The target is an SSI family serine proteinase inhibitor from Actinomycetes.

Target sequence: MRLSCPDIHRRHPHAGAACDALTWARGDLDALPGEPHTCTREYDPVTATATGTWRGVPINWRKEFPNACTMDSATGPVFRF

Starting antibody Fv, with heavy and light chains each numbered sequentially: VH: EVQLLESGGGLVQPGGSLRLSCAASGFTSDKYFYNWVRQAPGKGLEWVSSILLSSGNTYYADSLKGRFTISRDNSKNTLYLQMNSLRAEDTAVYYCARQYGDRLDIWGQGTLVTVSS VL: QSVLTQPPSASGTPGQRVTISCTGTSSNPENFKFVSWYQQLPGTAPKLLIYGNNKRPSGVPNRFSGSKSGTSASLAISGLRSEDFADYYCGTFDVDKDTYVFGGGTRLEIK

Computed backbone of the complex, before any changes:
């Protein structure tokens, strides 16, 4: 999925909210506020990756989550596609 | 429940140094920014500095001109504000506050720093 | 955005509705996009009252409400009570500097 802030590609279904979250996190994906919600303890791991730049600073980020629910809870709109 | 407790305030002479601490209890996530916000007697709130506990990335108000350093010790769930070259105008209550997205949602009770001869 | 402007004081009587304004001056449309309000009772730490312009955290009564239009935000307090005597601050993220900024504060007097 491709995202720019501001959204010029019009590909990301939640681009506005995703860009707001990245702004508050200062481009650090480990600092995304997410949208916390309860998840099962099912272990069905998923891996999220992001590459690109934020205000000229390279991003090369990868994180494994116990399941898709915990990924969504932690990252919110950014990986909701 | 997350709670924040500041400590280390006191009386110090101009030109002196002081280190403030903010101990956080109840958090296991390092994804939040933590902030120092100060309030001079009878005045408004002034944002001072932020740190992301996971990375140690730091941000400062322009007005501090490199006199203050925010830091962390993740093994103690504690952040610090090292204040050097203190001036009378640095006299304030210093609050620690957690940032969640667009807002400062949890605040400590503050610690008083008095800079006076 | 470097300045958020609030009136230094406001007043009302019990049962009345009062509003407190907060005005931003940035030319960047991403600044002043999301405004928070903080209540500071005498001798206490600030407390989050409103975020995202108009959202209440759990535990904040619905007689507190927020709104925003353009570069002006408002905190409204209906059914005013004597315990609402406090200083009120608006705050917003400064996207140009990656910093946070507060308004100068408004002291609300209950007469």
């Amino acid at each position: 999925m491709r995202l720019s802030c501001p959204d010029i590609h019009r590909r990301h279904p939640h681009a506005g909210a995703a860009c707001d979250a990245l702004t508050w996190a200062r481009g650090d994906l480990d600092a995304l506020p997410g949208e916390p919600h309860t998840c099962t303890r099912e272990y069905d791991p998923v891996t999220a990756t992001a590459t690109g730049t934020w205000r000229g600073v390279p991003i090369n980020w990868r994180k494994e989550f116990p399941n898709a629910c915990t990924m969504d809870s932690a990252t919110g709109p950014v990986f909701r596609f | 429940e997350v709670q924040l407790l500041e400590s280390g305030g006191g009386l110090v002479q101009p030109g002196g140094s002081l280190r403030l601490s903010c101990a956080a209890s109840g958090f296991t996530s390092d994804k939040y920014f933590y902030n120092w916000v100060r309030q001079a007697p009878g005045k408004g709130l002034e944002w001072v500095s932020s740190i992301l506990l996971s990375s140690g990335n730091t941000y400062y108000a322009d007005s501090l001109k490199g006199r203050f350093t925010i830091s962390r010790d993740n093994s103690k769930n504690t952040l610090y504000l090292q204040m050097n070259s203190l001036r009378a105008e640095d006299t304030a209550v210093y609050y620690c506050a957690r940032q969640y997205g667009d807002r400062l949602d949890i605040w400590g009770q503050g610690t008083l720093v008095t800079v006076s001869s | 955005q470097s300045v958020l402007t609030q009136p230094p004081s406001a007043s009302g009587t019990p049962g009345q509705r009062v509003t407190i304004s907060c005005t931003g001056t940035s030319s960047n449309p991403e600044n002043f996009k999301f405004v928070s309000w903080y209540q500071q009772l005498p001798g206490t730490a600030p407390k989050l009252l409103i975020y995202g312009n108009n959202k209440r955290p759990s535990g904040v009564p619905n007689r507190f409400s927020g709104s925003k239009s353009g570069t002006s935000a408002s905190l409204a307090i209906s059914g005013l009570r004597s315990e609402d005597f406090a200083d009120y601050y608006c705050g917003t993220f400064d996207v140009d500097k990656d910093t946070y900024v507060f308004g100068g504060g408004t002291r609300l007097e209950i007469k």

All structures and outcomes here come from comparing predicted interfaces, and none was measured.

## Candidate 1: heavy 33, light 34

Heavy Phe33→Tyr was paired with light Phe34→Arg. The heavy ring had rested on target Ala25, Arg26 and Ala31, and the light ring on target Asp20 and Trp24. The candidate came out far behind the starting design in the prediction, with no reliable binding mode. Losing the aromatic cover on target Trp24 may have hurt, though the edits could not be separated.

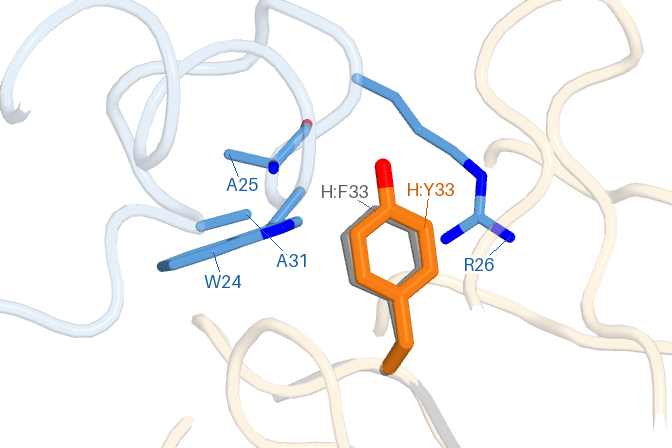
Heavy Phe33→Tyr near target Ala25, Arg26 and Ala31, with the old side chain gray, the new one orange and target residues blue. These views use one predicted model apiece and draw its polar contacts as dashes; the discussion ignores those that don't recur across predictions.

## Candidate 2: heavy 31

Heavy Lys31→Phe replaced a CDR-H1 residue that lay against target Ala31 and hydrogen-bonded to the backbone of target Pro33. The prediction put it behind the parent, still the starting design. Its placement was uncertain, but a rigid ring with no side-chain donor may suit this spot less than flexible lysine.

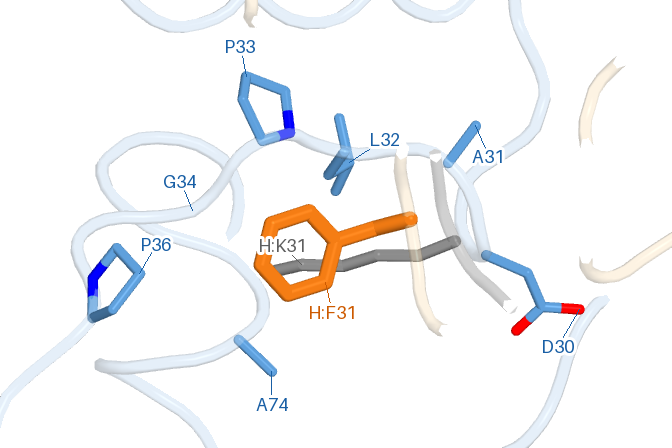
Heavy Lys31→Phe beside target Ala31, Leu32 and Pro33.

## Candidate 3: heavy 33 and 99

Heavy Phe33→Tyr returned, now with heavy Gln99→Glu in CDR-H3. Phe33 had contacted target Ala25, Arg26 and Ala31, while Gln99 only grazed target Trp24 and Arg26. This pair came out ahead and became the parent.

Glu99 formed a salt bridge with target Arg26, and Tyr33 kept the ring's contacts except Ala25. Heavy Tyr100 gained a hydrogen bond to the target Gly34 backbone, while heavy Leu52 left target Asp28. Pairing the arginine's charge was a plausible source of the gain, although neither edit was tested alone.

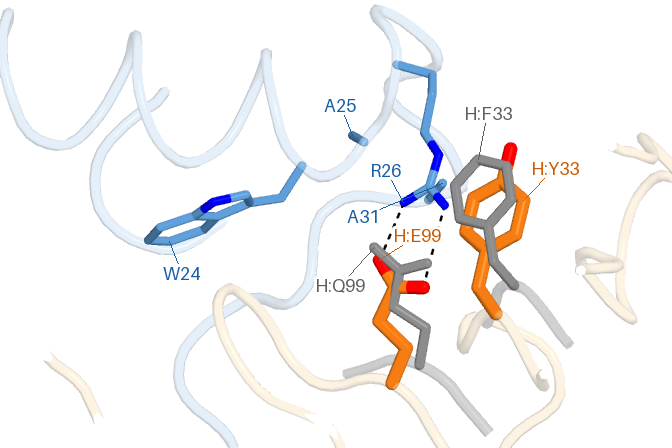
Heavy Phe33→Tyr and Gln99→Glu with target Trp24, Ala25, Arg26 and Ala31.

## Candidate 4: heavy 33 and 99, light 35

Heavy Tyr33→Phe and Glu99→Gln restored the original residues, alongside light Val35→Ile. Tyr33 had touched target Arg26 and Ala31, Glu99 had paired with that arginine, and Val35 had no stable contact. The candidate fell behind the parent. The starting contacts returned and the salt bridge vanished. Light Ile35 also stayed off the target, so the reversions were the likelier cause.

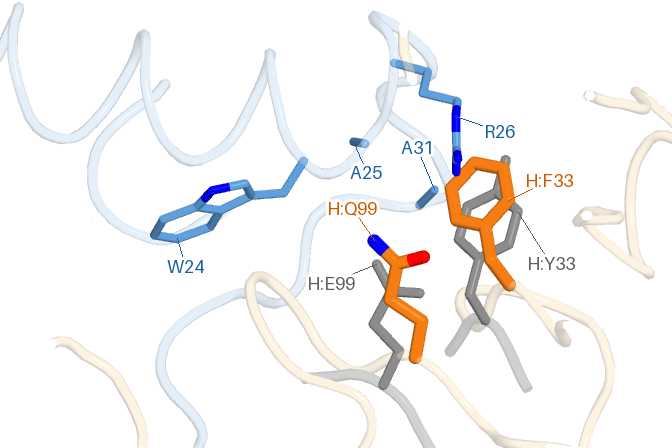
Heavy Tyr33→Phe and Glu99→Gln near target Ala25, Arg26 and Ala31.

## Candidate 5: heavy 55

Heavy Ser55→Lys changed a CDR-H2 residue that had only brushed target Asp28. In the prediction it moved ahead, and the edit was carried forward. The lysine lay against target Asp28 and Asp30 and formed salt bridges with them. Its length and positive charge probably let it use an acidic patch that serine could hardly reach.

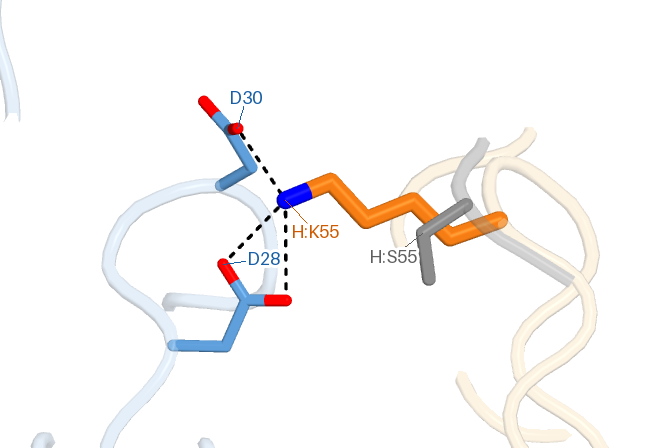
Heavy Ser55→Lys with target Asp28 and Asp30.

## Candidate 6: heavy 52 and 99, light 30

The edits were heavy Leu52→Gly, heavy Glu99→Met and light Glu30→Lys. Leu52 had sat on target Ala31, Glu99 had bridged to target Arg26, and light Glu30 had lain near the like charge of target Asp20. The result was far behind the parent.

The antibody docked differently, with Gly52 just reaching target Glu42 and neither Met99 nor Lys30 holding a contact. Losing hydrophobic packing and a salt bridge together probably outweighed any relief of repulsion.

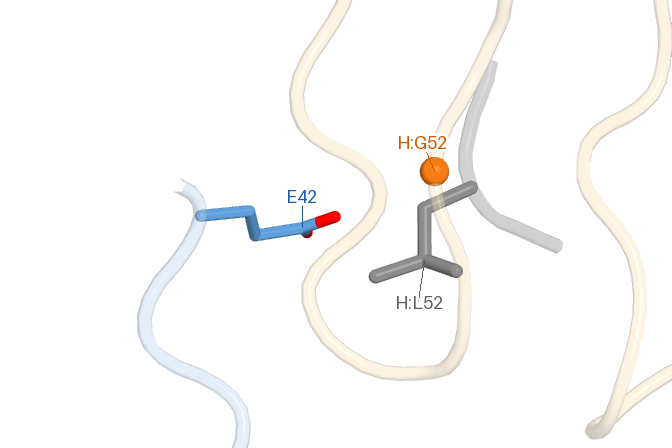
Heavy Leu52→Gly near target Glu42, with parent and candidate superimposed.

## Candidate 7: heavy 101

Heavy Gly101→Ala added a methyl group where CDR-H3 skimmed target Trp24 and Pro33. It finished about level with the parent and was not kept. The alanine nestled against those residues, so there appeared to be room for it, but the added contact brought no clear benefit.

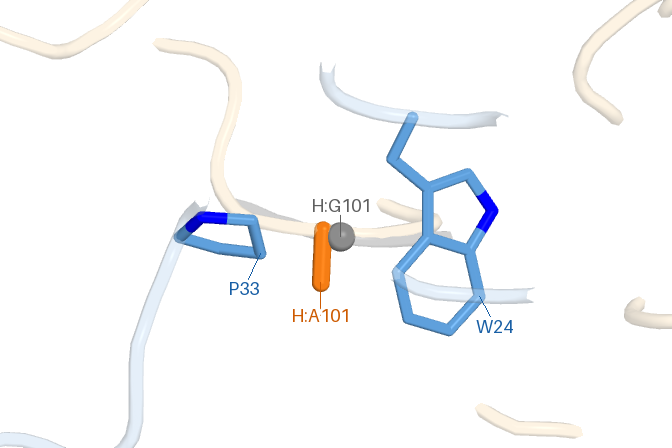
Heavy Gly101→Ala beside target Trp24 and Pro33.

## Candidate 8: heavy 101, light 96

Heavy Gly101→Phe came with light Asp96→Met. The glycine had been at the edge of target Trp24 and Pro33, and the aspartate at the edge of target Arg55. The prediction left this candidate far behind, without a dependable docked structure. A space that accepted a methyl may have been too small for a ring, though removing an acid near target Arg55 could also have mattered.

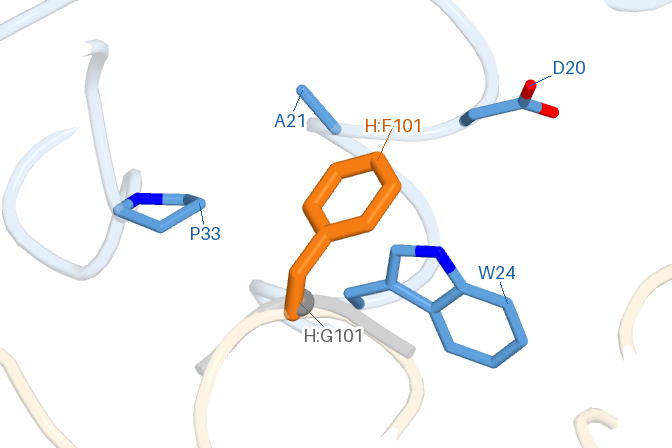
Heavy Gly101→Phe among target Asp20, Ala21, Trp24 and Pro33.

## Candidate 9: heavy 99, light 95

Heavy Glu99→Asp shortened the partner of target Arg26. Light Val95→His replaced a CDR-L3 residue that leaned on target Thr23 and made a backbone hydrogen bond to target Arg55. Together they came out far behind, and the complex could not be modelled with confidence. Aspartate may have fallen short of the arginine, or histidine may have crowded the threonine.

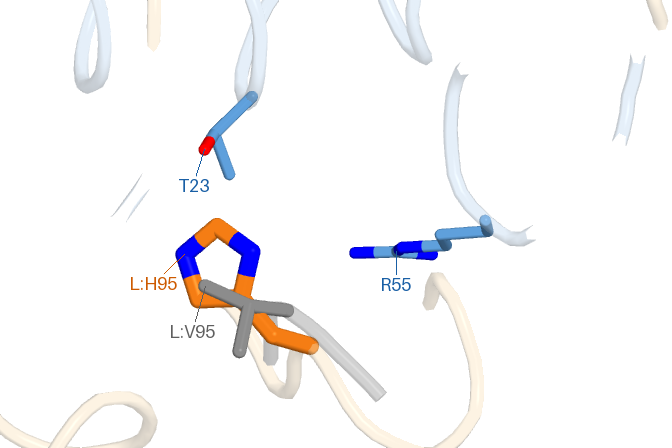
Light Val95→His near target Thr23 and Arg55, overlaid on the parent's pose.

## Candidate 10: heavy 33 and 102, light 30

This candidate combined heavy Tyr33→Arg, heavy Asp102→Gly and light Glu30→Gln. Tyr33 had lain on target Arg26, Asp102 on target Trp24, and light Glu30 close to target Asp20. It trailed the parent by a wide margin.

Arg33 hydrogen-bonded to the target Ala25 backbone but put positive charge beside target Arg26. Gly102 hardly met target Trp24, and light Gln30 only grazed target Arg55. Heavy Leu52 lost its packing and heavy Lys55 its salt bridges. Repulsion and these losses probably outweighed new hydrogen bonds from heavy Ser54 and Tyr100.

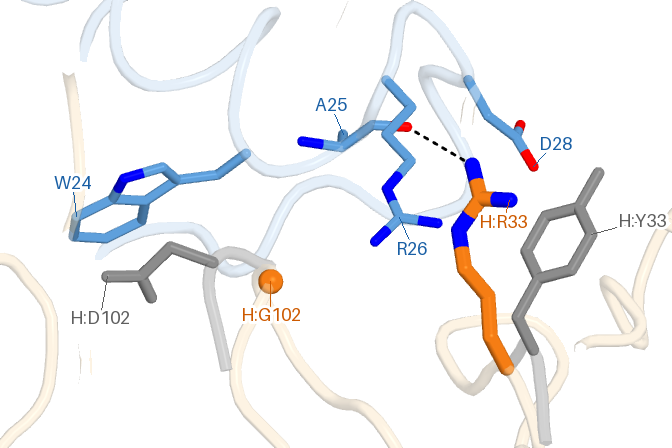
Heavy Tyr33→Arg and Asp102→Gly with target Trp24, Ala25, Arg26 and Asp28, the two designs superimposed.

## Candidate 11: heavy 52 and 57, light 34

Heavy Leu52→Phe and Asn57→Glu were joined by light Phe34→Tyr. Leu52 had contacted target Ala31, Asn57 had been just within reach of target Asp28, and light Phe34 had covered target Asp20 and Trp24. The prediction placed it far behind. With no trustworthy pose, the cause stayed open: extra bulk at heavy 52, an acid near target Asp28 or the added hydroxyl could each have contributed.

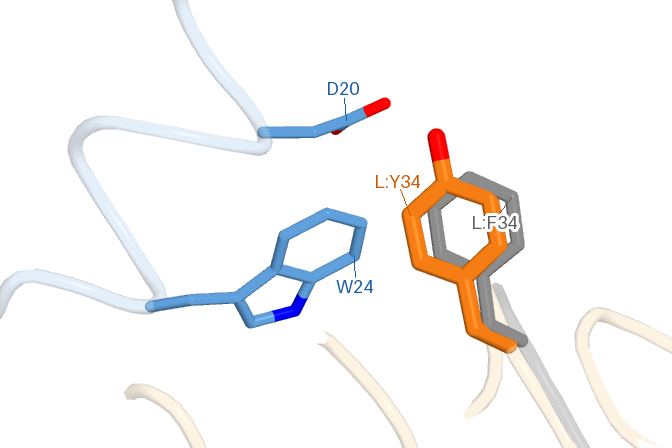
Light Phe34→Tyr near target Asp20 and Trp24, overlaid on the parent's pose.

## Candidate 12: heavy 99

Heavy Glu99→Phe exchanged the acid paired with target Arg26 for an aromatic ring. This edit alone put the candidate far behind. The ring made only glancing contact with the arginine, and new packing of heavy Lys31 on target Pro33 did not compensate. The position appeared to need a charge partner more than bulk.

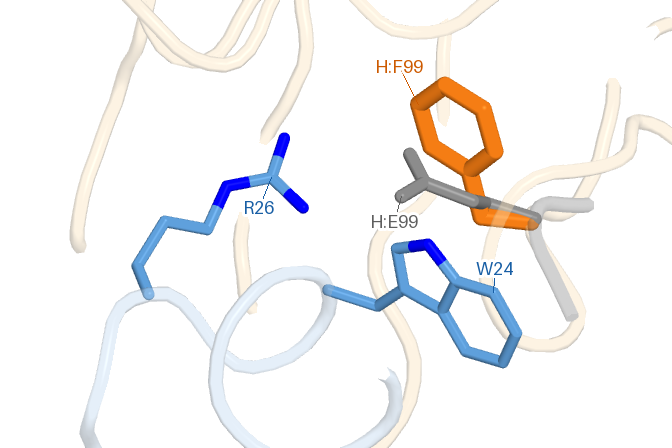
Heavy Glu99→Phe beside target Trp24 and Arg26.

## Candidate 13: heavy 33 and 100, light 98

The edits were heavy Tyr33→Gln, heavy Tyr100→Phe and light Asp98→Thr. Tyr33 had rested on target Arg26. Tyr100 had covered target Pro33 and Pro36 and hydrogen-bonded to the target Gly34 backbone. Light Asp98 had touched target Arg26 and formed a salt bridge with target Arg55. The candidate came out ahead and became the new parent.

Gln33 added a hydrogen bond to target Arg26, while Phe100 kept the proline contacts without a hydroxyl. Light Thr98 lay against target Arg26 and Trp54, with a backbone hydrogen bond to that arginine. Heavy Leu52 also reached target Arg26, heavy Ser54 hydrogen-bonded to target Asp28, and the light Asp96 backbone bonded to target Arg55.

The salt bridges of light 98 and heavy Lys55 were lost, as was the hydrogen bond of heavy Lys31. A closer fit around target Arg26 may have more than repaid them, but no single edit could be credited.

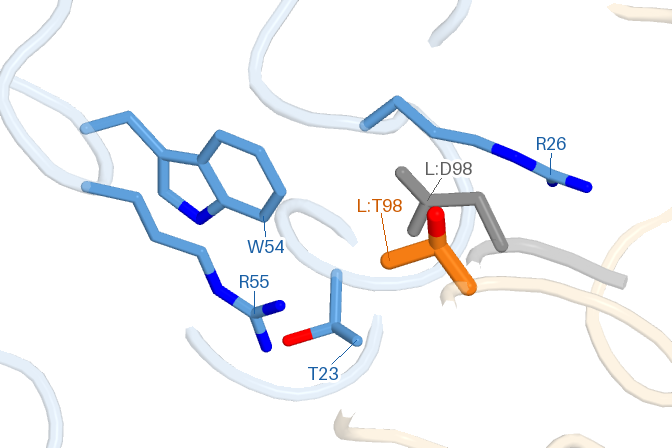
Light Asp98→Thr with target Thr23, Arg26, Trp54 and Arg55.

## Candidate 14: heavy 50 and 99, light 98

Heavy Ser50→Trp, heavy Glu99→Ile and light Thr98→Glu all lay around target Arg26. Ser50 had skimmed it, Glu99 had paired with it, and Thr98 had contacted it and target Trp54. The prediction had this combination far behind the parent.

The pose shifted. Trp50 reached target Arg26 and light Glu98 bridged to target Arg55, but Ile99 held no contact. Light Phe93 left target Thr23, and light Asp96 lost its backbone bond. Giving up Glu99 probably contributed, as it had accompanied a setback every time.

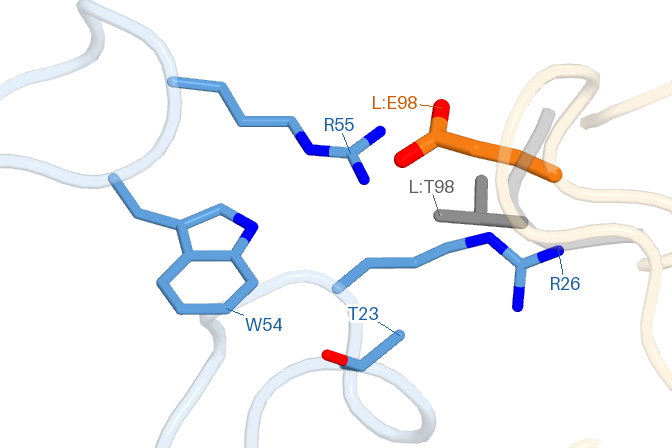
Light Thr98→Glu with target Thr23, Arg26, Trp54 and Arg55.

## Candidate 15: heavy chain unchanged, light 34

Light Phe34→Asp replaced the CDR-L1 ring lying over target Asp20 and Trp24. It came out behind and was dropped. The aspartate lost that packing and sat near the like charge of target Asp20, as did light Glu30. Heavy Gln33 switched its hydrogen bond from target Arg26 to the target Ala31 backbone. Lost aromatic contact and added repulsion were the likely causes.

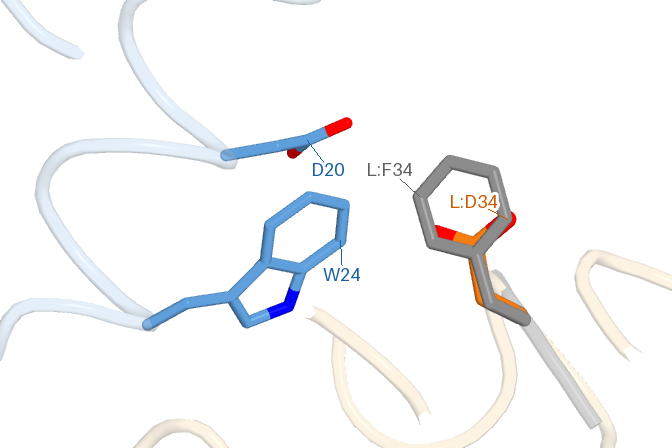
Light Phe34→Asp beside target Asp20 and Trp24.

## The final design

Candidate 13 was the best overall, far ahead of the start and with a confidently predicted interface. It carried heavy Phe33→Gln, Ser55→Lys, Gln99→Glu and Tyr100→Phe, plus light Asp98→Thr.

Final sequence: VH: EVQLLESGGGLVQPGGSLRLSCAASGFTSDKYQYNWVRQAPGKGLEWVSSILLSKGNTYYADSLKGRFTISRDNSKNTLYLQMNSLRAEDTAVYYCAREFGDRLDIWGQGTLVTVSS VL: QSVLTQPPSASGTPGQRVTISCTGTSSNPENFKFVSWYQQLPGTAPKLLIYGNNKRPSGVPNRFSGSKSGTSASLAISGLRSEDFADYYCGTFDVDKTTYVFGGGTRLEIK

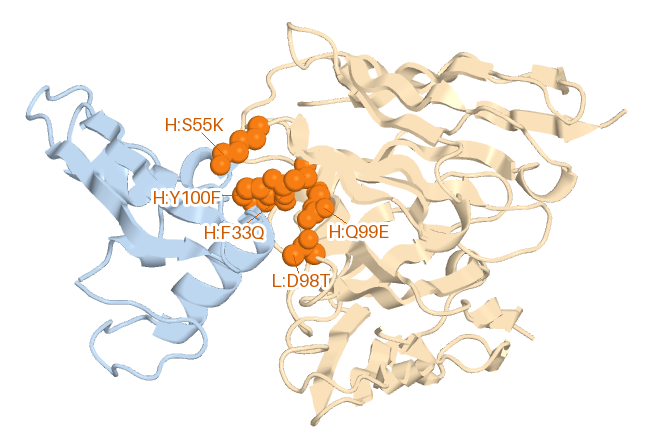
The whole final complex, with the target pale blue, the binder pale orange and side chains that differ from the start as orange spheres.

## What the predictions favor

The predictions favored surrounding target Arg26, a loop residue, with glutamate at heavy 99, a neutral hydrogen-bonding side chain at heavy 33, and packing from heavy Leu52 and Tyr59 and light Phe93 and Thr98. Every candidate that replaced Glu99 fell behind, even with aspartate, although only phenylalanine was tried alone.

On the helix bearing target Asp20, Thr23 and Trp24, the favored design kept light Lys33 for charge pairing, light Phe34 and Phe93 as aromatic cover, and light Val95 and heavy Asp102 for packing. Target Pro33 and Pro36 took a ring at heavy 100, and target Arg55 was held through the CDR-L3 backbone. Lysine at heavy 55 was favored near target Asp28 and Asp30, though its salt bridges did not persist.

The predictions argued against an acid at light 34 and phenylalanine at heavy 31 or 99. Less firmly, since other edits came with them, they also disfavored positive charge at heavy 33 and a large side chain at heavy 101.